Side-chain substitutions in a minibinder against Xenopus phospho2

The target is the probable phosphatase phospho2 from Xenopus tropicalis: MKTLLVFDFDHTIINDNSDTWIVQCVPGKKLPNGLQNSYEKGKWTEYMGRVFSYLGEQGIREEDMKRIMIAIPYTPGMTDLLHFIGQNKDSFDCIIISDSNTIFIDWILTHANVHNVFDKVFTNPAAFDSVGNLTVQNFHVHHCTTCPTNLCKKKVLEEFVAKQSSNSAHYSKIVYVGDGGNDLCPVTFLKKGDIAMPRAGYTLDKHIAKDVTLVDSTISVWSTGAEILSHLKLLLEH

The starting design is a minibinder of 64 residues: GLTPLELFNRELDAFRASLPKSKTKAEKAKAFEKAKDRAKKAIGDEIDDDLEALFNIMEHLYVN

The binder meets the target mainly through its third helix. Binder Asp50, Ala53 and Leu54 lie against an aromatic patch formed by target Tyr39, Trp44 and Tyr47. Further along, binder Asn56, Ile57 and His60 gather around target Thr20, and binder Leu61 rests on target Val26, Lys29 and Leu31. Near the start of the helix, binder Asp49 reaches target Gly180, Gly181 and Thr203. From the first helix, binder Leu5 and Arg16 touch target Tyr39 and Asn33, respectively.

All structures and binding outcomes here are computed predictions, not measurements. Each mutant of the binder is made from, and compared with, the baseline, meaning the best design so far.

1. Mutating aspartate 50 to glutamate and tyrosine 62 to leucine appears inconsequential for predicted binding. Glu50 keeps the hydrogen bond to target Tyr39 and the packing on Tyr39 and Trp44, and its longer side chain also bonds to the backbone of target Gly42. Leu62 gives up only marginal contacts. The baseline stands.

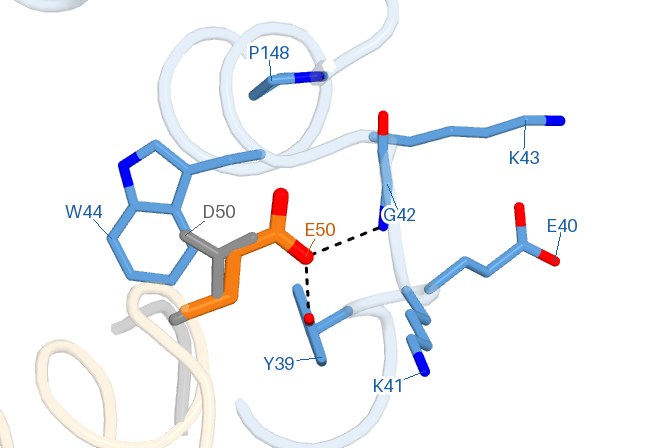
Aspartate 50 to glutamate, with the old side chain in gray, the new one in orange, and target residues including Tyr39, Gly42 and Trp44 in blue. The close-ups each come from a single predicted structure, whose polar contacts are dashed; the text follows the consensus of the predictions, so the two can differ.

2. When aspartate 50 to glutamate and histidine 60 to tyrosine are introduced into the baseline, modelled binding holds steady. Glu50 again reaches target Gly42, while the larger ring at position 60 stays on target Val23 and trades Thr20 for Gln24. Neither mutation is kept.

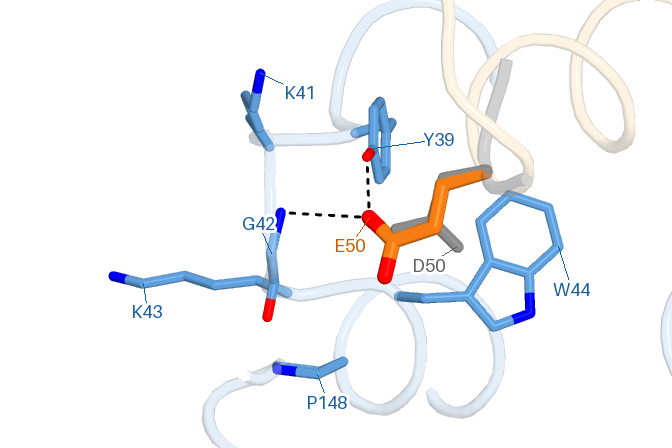
Aspartate 50 to glutamate, with target Tyr39, Gly42 and Trp44.

3. The predicted interaction between the target and the mutant with aspartate 45 to tyrosine and aspartate 49 to asparagine is unaffected. Position 45, in a binder loop, has no stable contact in either form. Asn49 loses the hydrogen bonds to target Gly181 and Thr203, which suggests that they contribute little. The baseline is unchanged.

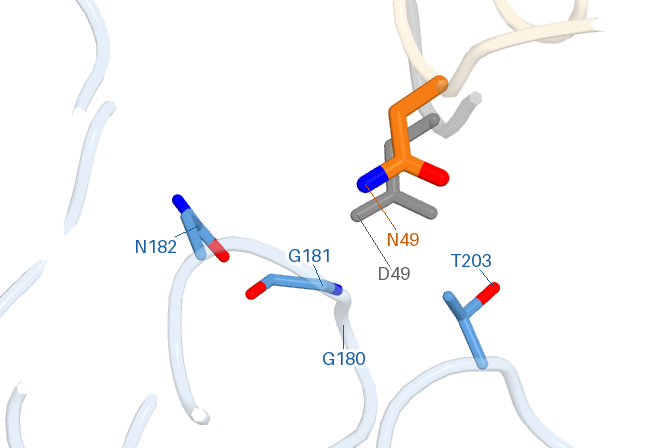
Aspartate 49 to asparagine, with target Gly180, Gly181, Asn182 and Thr203.

4. Changing aspartate 50 to phenylalanine and asparagine 64 to glutamine does essentially nothing to computed binding. Phe50 forfeits the hydrogen bond to target Tyr39 but lies against target Trp44, Asp99 and Pro148, so new packing may offset the loss. At the binder's end, Gln64 rests on target Lys29 in place of a backbone hydrogen bond. Both mutations are dropped.

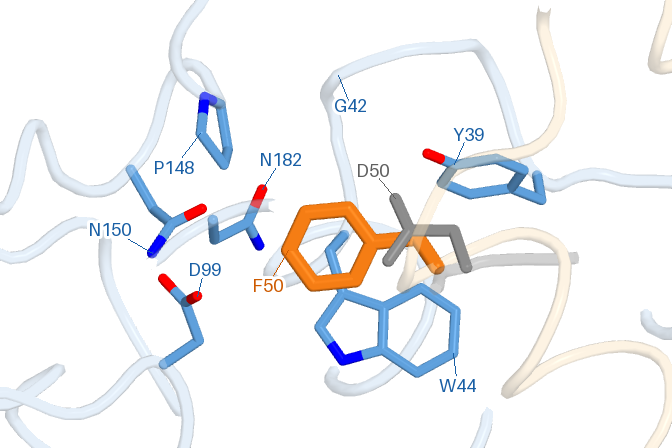
Aspartate 50 to phenylalanine, with target Tyr39, Trp44, Asp99 and Pro148.

5. Against the baseline, the mutant with leucine 54 to arginine and leucine 61 to glutamine is predicted to bind far more weakly. Leu54 sits among target Tyr39, Trp44 and Tyr47, whereas Arg54 only grazes Tyr39. Gln61 hydrogen bonds to target Leu31 and Gln36 but leaves Val26, and the binder shifts on the target. Polar groups probably suit these hydrophobic surfaces poorly, although the cost cannot be assigned to either mutation alone. Neither is kept.

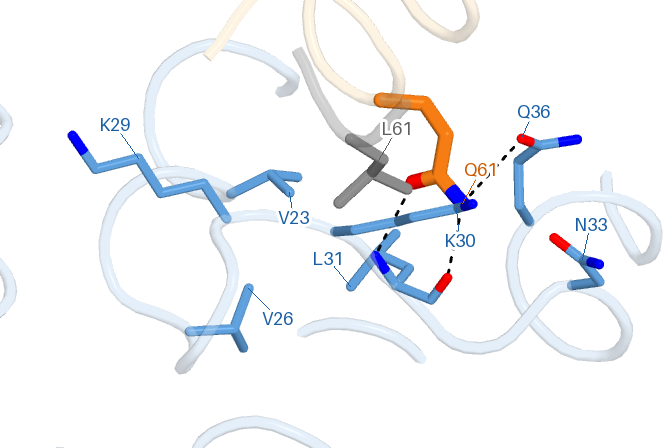
Leucine 61 to glutamine, with target Val26, Lys29, Lys30, Leu31 and Gln36.

6. Mutating arginine 16 to tyrosine and asparagine 56 to tyrosine appears detrimental to predicted binding. Binder Tyr16 loses the hydrogen bond to target Asn33, and Tyr56 adds bulk on target Thr20 without finding a new partner. Binder His60 also leaves Thr20, perhaps through crowding, but either mutation could be responsible for the decline. The baseline stays.

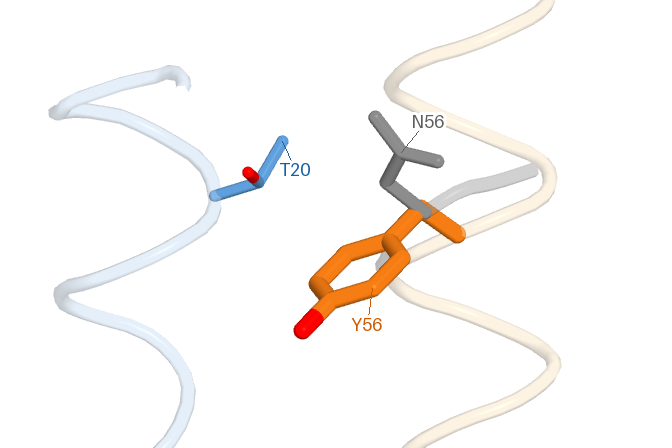
Asparagine 56 to tyrosine, with target Thr20.

7. When aspartate 49 to histidine is introduced, expected binding holds steady. His49 leans on target Asn182, replacing the contacts with target Gly180, Gly181 and Thr203. As in mutant 3, the aspartate's hydrogen bonds seem dispensable. The histidine is not retained.

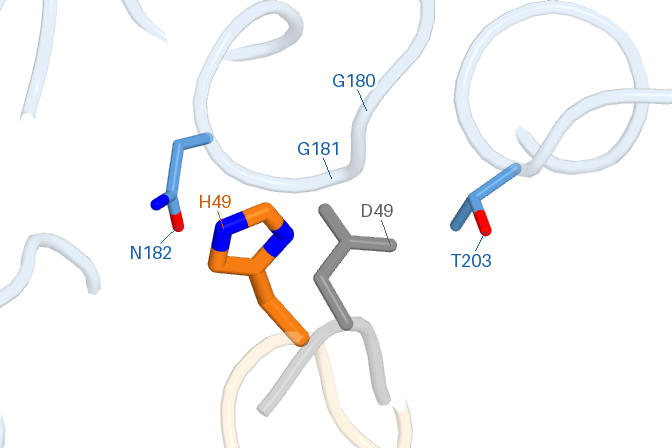
Aspartate 49 to histidine, with target Gly180, Gly181, Asn182 and Thr203.

8. The modelled interaction with the target benefits from asparagine 56 to glutamate. Asn56 merely rests on target Thr20, whereas Glu56 packs against and hydrogen bonds to both His11 and Thr20 of the target. Its longer reach and two acceptor oxygens plausibly outweigh the nearby negative charge of target Asp16. This mutant becomes the baseline.

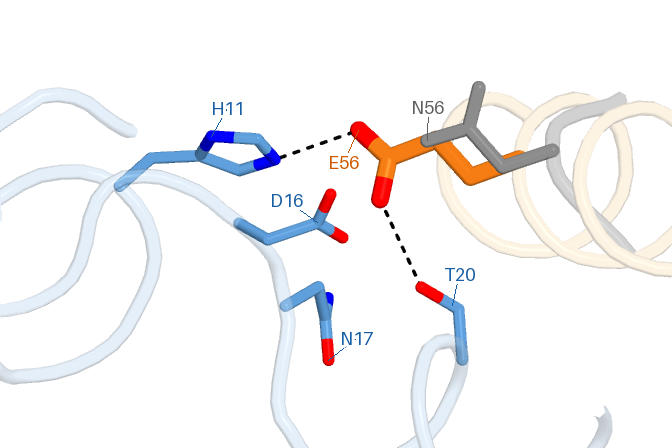
Asparagine 56 to glutamate, with target His11, Asp16, Asn17 and Thr20.

9. The joint effect of aspartate 50 to glutamate, alanine 53 to glycine and tyrosine 62 to arginine is to reduce predicted binding. Glu50 adds its bond to target Gly42, but Gly53 lacks the methyl group that sits on target Trp44. Arg62 makes no lasting contact where the tyrosine brushes target Lys29 and Lys30, and its positive charge may be unfavorable there. The effects are not separated, and the set is discarded.

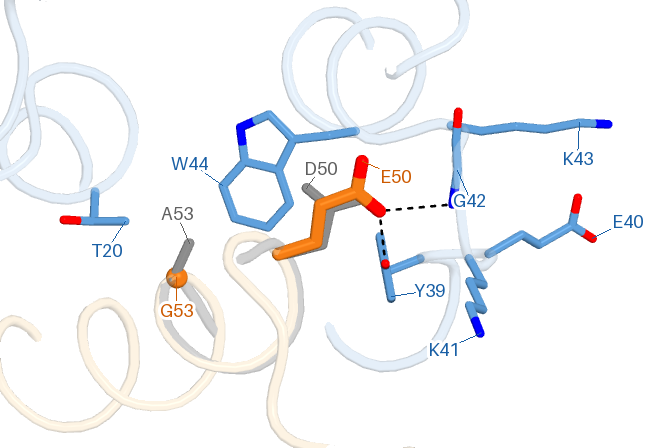
Aspartate 50 to glutamate and alanine 53 to glycine, with target Thr20, Tyr39, Gly42 and Trp44.

10. Compared with the baseline, leucine 61 to tryptophan gives weaker computed binding. Leu61 fits among target Val23, Val26, Lys29 and Leu31. The indole gains target Lys30, Tyr54 and a bond to the Lys29 backbone, but leaves Val26. Binder Glu56 also loses its bond to target Thr20, and binder Ile57 its contact with target Val23, so the large ring may unsettle the helix. Leucine stays.

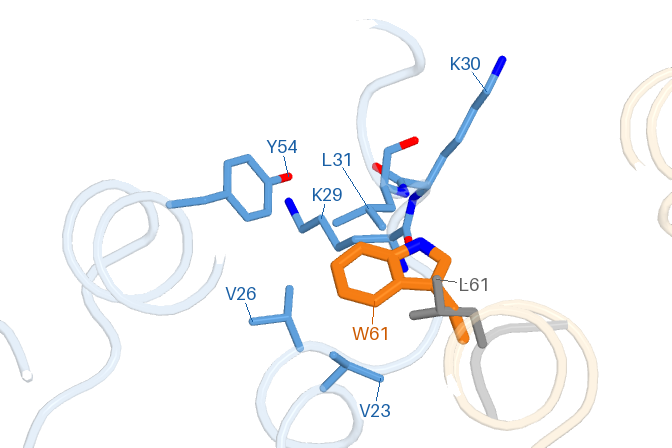
Leucine 61 to tryptophan, with target Val23, Val26, Lys29, Leu31 and Tyr54.

11. Mutating leucine 12 to methionine, aspartate 50 to glutamate and alanine 53 to glycine appears beneficial to predicted binding. Glu50 holds target Tyr39 and Trp44 and adds packing and a backbone bond at Gly42, while Gly53 only skims Trp44. Position 12 has no stable target contact before or after. This mutant differs from mutant 9 only in having Met12 and keeping Tyr62, and the contacts do not explain the reversal. All three mutations enter the baseline.

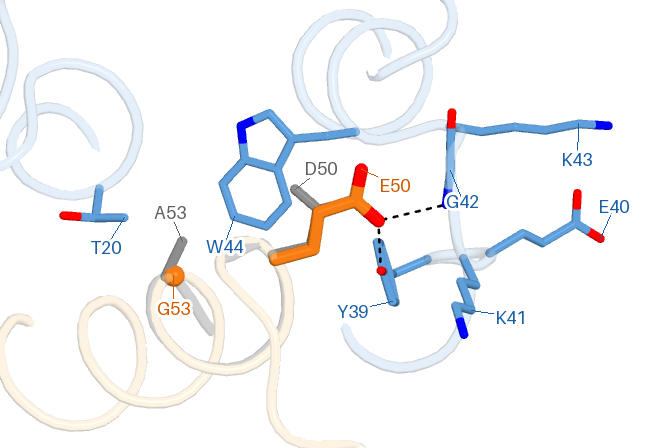
Aspartate 50 to glutamate and alanine 53 to glycine, with target Thr20, Tyr39, Gly42 and Trp44.

12. When aspartate 37 to lysine and histidine 60 to lysine are introduced, modelled binding stays level. Binder position 37, in the second helix, does not engage the target. Lys60 turns a hydrogen bond with target Asp16 into a salt bridge and bonds to target Thr20, but binder Glu56 loses its packing on target His11, possibly cancelling any gain. Neither lysine is kept.

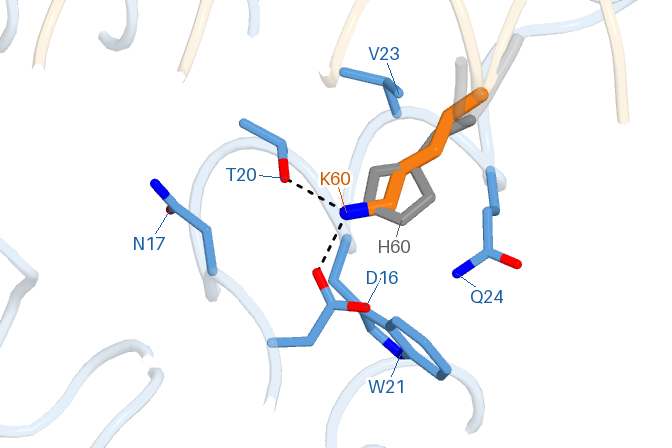
Histidine 60 to lysine, with target Asp16, Thr20, Trp21 and Val23.

13. The predicted interaction between the target and the mutant with leucine 5 to valine, glutamate 50 to leucine and tyrosine 62 to alanine suffers greatly. Leu50 still touches target Tyr39 and Trp44 but cannot hydrogen bond to Tyr39 or Gly42. Val5 meets target Asn37 instead of Tyr39, binder Leu54 also leaves Tyr39, and Ala62 sheds only faint contacts. The combined loosening around target Tyr39 is a likely cause. The baseline stands.

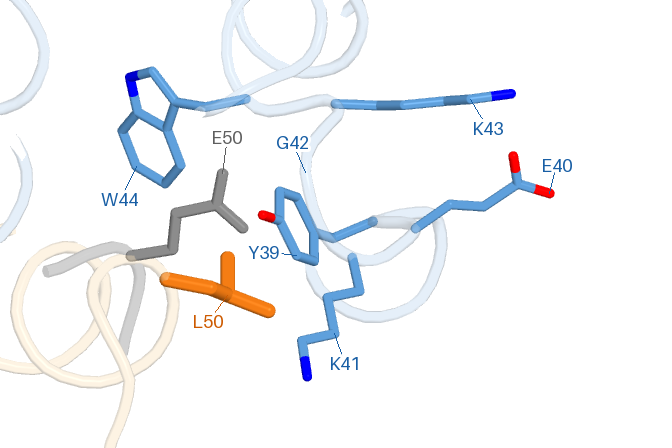
Glutamate 50 to leucine, with target Tyr39, Gly42 and Trp44.

14. Changing arginine 16 to glutamate does essentially nothing to expected binding. A hydrogen bond to target Asn33 gives way to a salt bridge with target Lys30, apparently an even exchange. The baseline keeps its arginine.

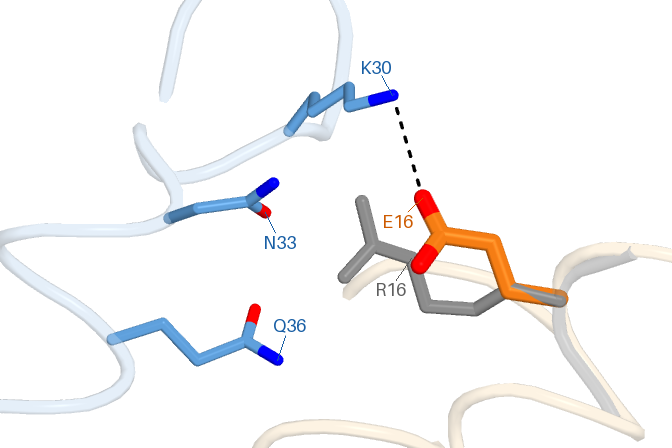
Arginine 16 to glutamate, with target Lys30, Asn33 and Gln36.

15. Set against the baseline, tyrosine 62 to leucine is equivalent in predicted binding. The tyrosine only brushes target Lys29, Lys30, Leu31 and Gln36, and the leucine only Lys29, so little seems to depend on the ring. The mutation is not carried forward.

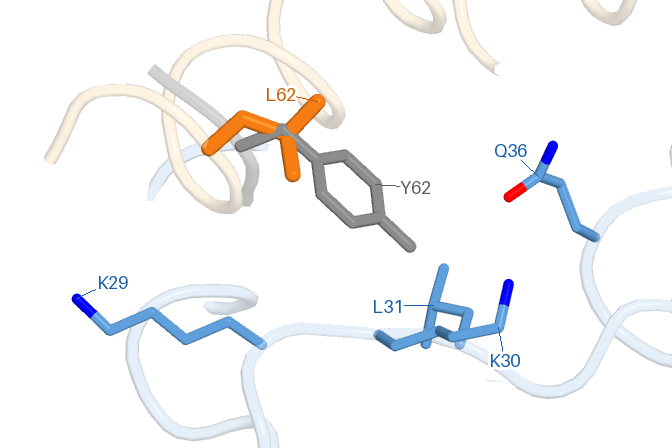
Tyrosine 62 to leucine, with target Lys29, Lys30, Leu31 and Gln36.

16. Mutating aspartate 49 to tyrosine, leucine 54 to methionine and isoleucine 57 to leucine appears inconsequential for computed binding. Tyr49 exchanges bonds to the target backbone for one to target Asp99, and packs against Pro148 and Asn182 as well. Met54 preserves the contacts with the aromatic patch, as suits a flexible hydrophobic side chain. Leu57 keeps target Thr20 and Val23 but loses Trp44. The baseline is unchanged.

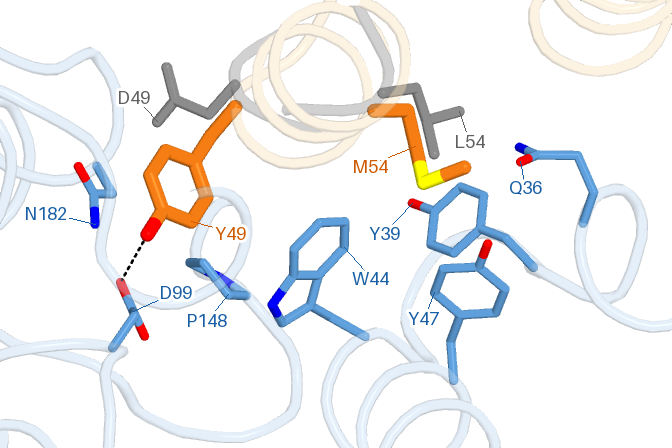
Aspartate 49 to tyrosine and leucine 54 to methionine, with target Tyr39, Trp44, Tyr47, Asp99 and Pro148.

17. When arginine 16 to glutamate and serine 22 to tyrosine are introduced, predicted binding improves slightly. Binder Glu16 again swaps target Asn33 for a salt bridge with Lys30, while loop position 22 has no stable target contact in either form. Since Glu16 alone is neutral in mutant 14, the small gain may involve Tyr22, though no contact accounts for it. Both mutations join the baseline.

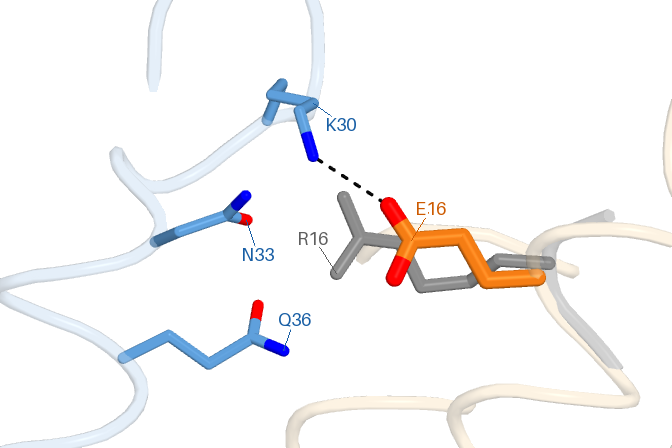
Arginine 16 to glutamate, with target Lys30, Asn33 and Gln36.

18. With aspartate 48 to tryptophan and glutamate 50 to valine, the modelled interaction suffers severely. The mutant cannot be placed reliably on the target, so its contacts are unknown. In the baseline, Asp48 scarcely reaches target Lys41, while Glu50 makes bonds to target Tyr39 and Gly42 that a valine side chain cannot. That loss, valine's low helix propensity or the bulky tryptophan could each contribute. Neither mutation is kept.

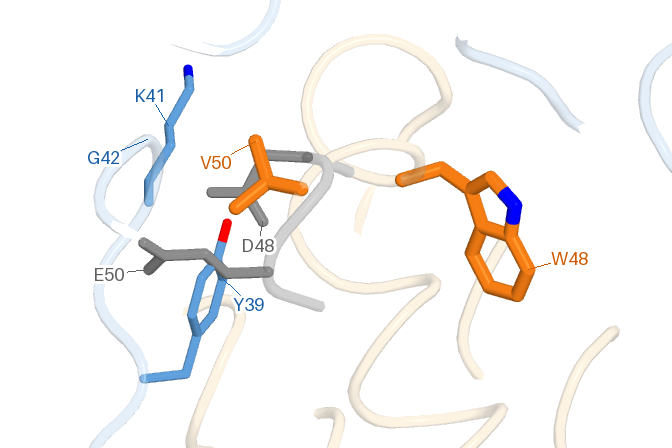
Glutamate 50 to valine and aspartate 48 to tryptophan, with the old binder laid onto the new pose beside target Tyr39, Lys41 and Gly42.

19. Changing histidine 60 to lysine and tyrosine 62 to leucine has essentially no effect on predicted binding. Lys60 again forms a salt bridge with target Asp16 and stays on Thr20 and Trp21, while Leu62 loses only glancing contacts. Histidine and lysine seem to serve this site about equally, and the baseline stands.

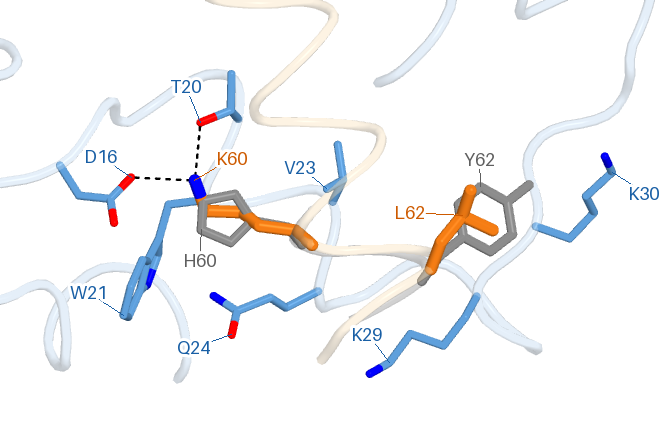
Histidine 60 to lysine and tyrosine 62 to leucine, with target Asp16, Thr20, Trp21, Lys29 and Lys30.

The best design overall is mutant 17, which has a confidently modelled interface and is predicted to bind far better than the start. It carries leucine 12 to methionine, arginine 16 to glutamate, serine 22 to tyrosine, aspartate 50 to glutamate, alanine 53 to glycine and asparagine 56 to glutamate.

Its sequence is: GLTPLELFNREMDAFEASLPKYKTKAEKAKAFEKAKDRAKKAIGDEIDDELEGLFEIMEHLYVN

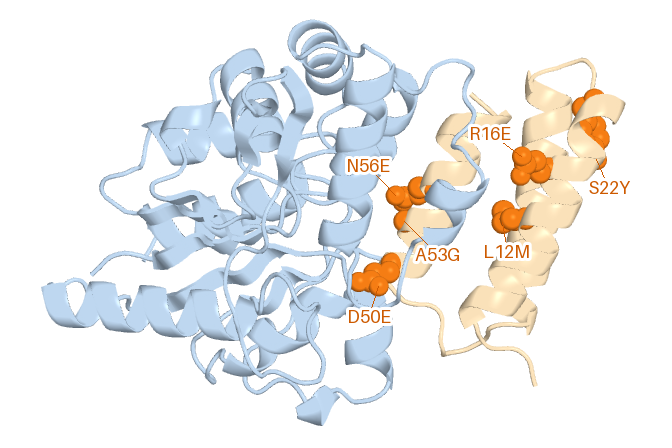
The whole final complex, with the target in pale blue, the binder in pale orange and the side chains that differ from the start as orange spheres.

Against this target, the predictions favor a helix that combines medium-sized hydrophobic side chains with long polar ones. They favor leucine or methionine at binder position 54 on the aromatic patch, isoleucine or leucine at 57 on target Thr20 and Val23, and leucine at 61 beside target Val26 and Leu31. Glutamate at 56, bonding to target His11 and Thr20, is the only mutation shown to improve predicted binding on its own. Glutamate at 50 suits target Tyr39 and Gly42, though its benefit is never isolated, and aspartate and phenylalanine are also accommodated. Histidine or lysine at 60 pairs with target Asp16, and binder position 49 accepts varied side chains.

The predictions disfavor tryptophan at binder position 61. From combined mutations only, they also argue against arginine at 54 with glutamine at 61, tyrosines at 16 and 56, leucine or valine at 50, and possibly arginine at 62. Additional contacts often leave predicted binding unchanged, so a new one is best weighed against what it displaces around target Tyr39 and Thr20.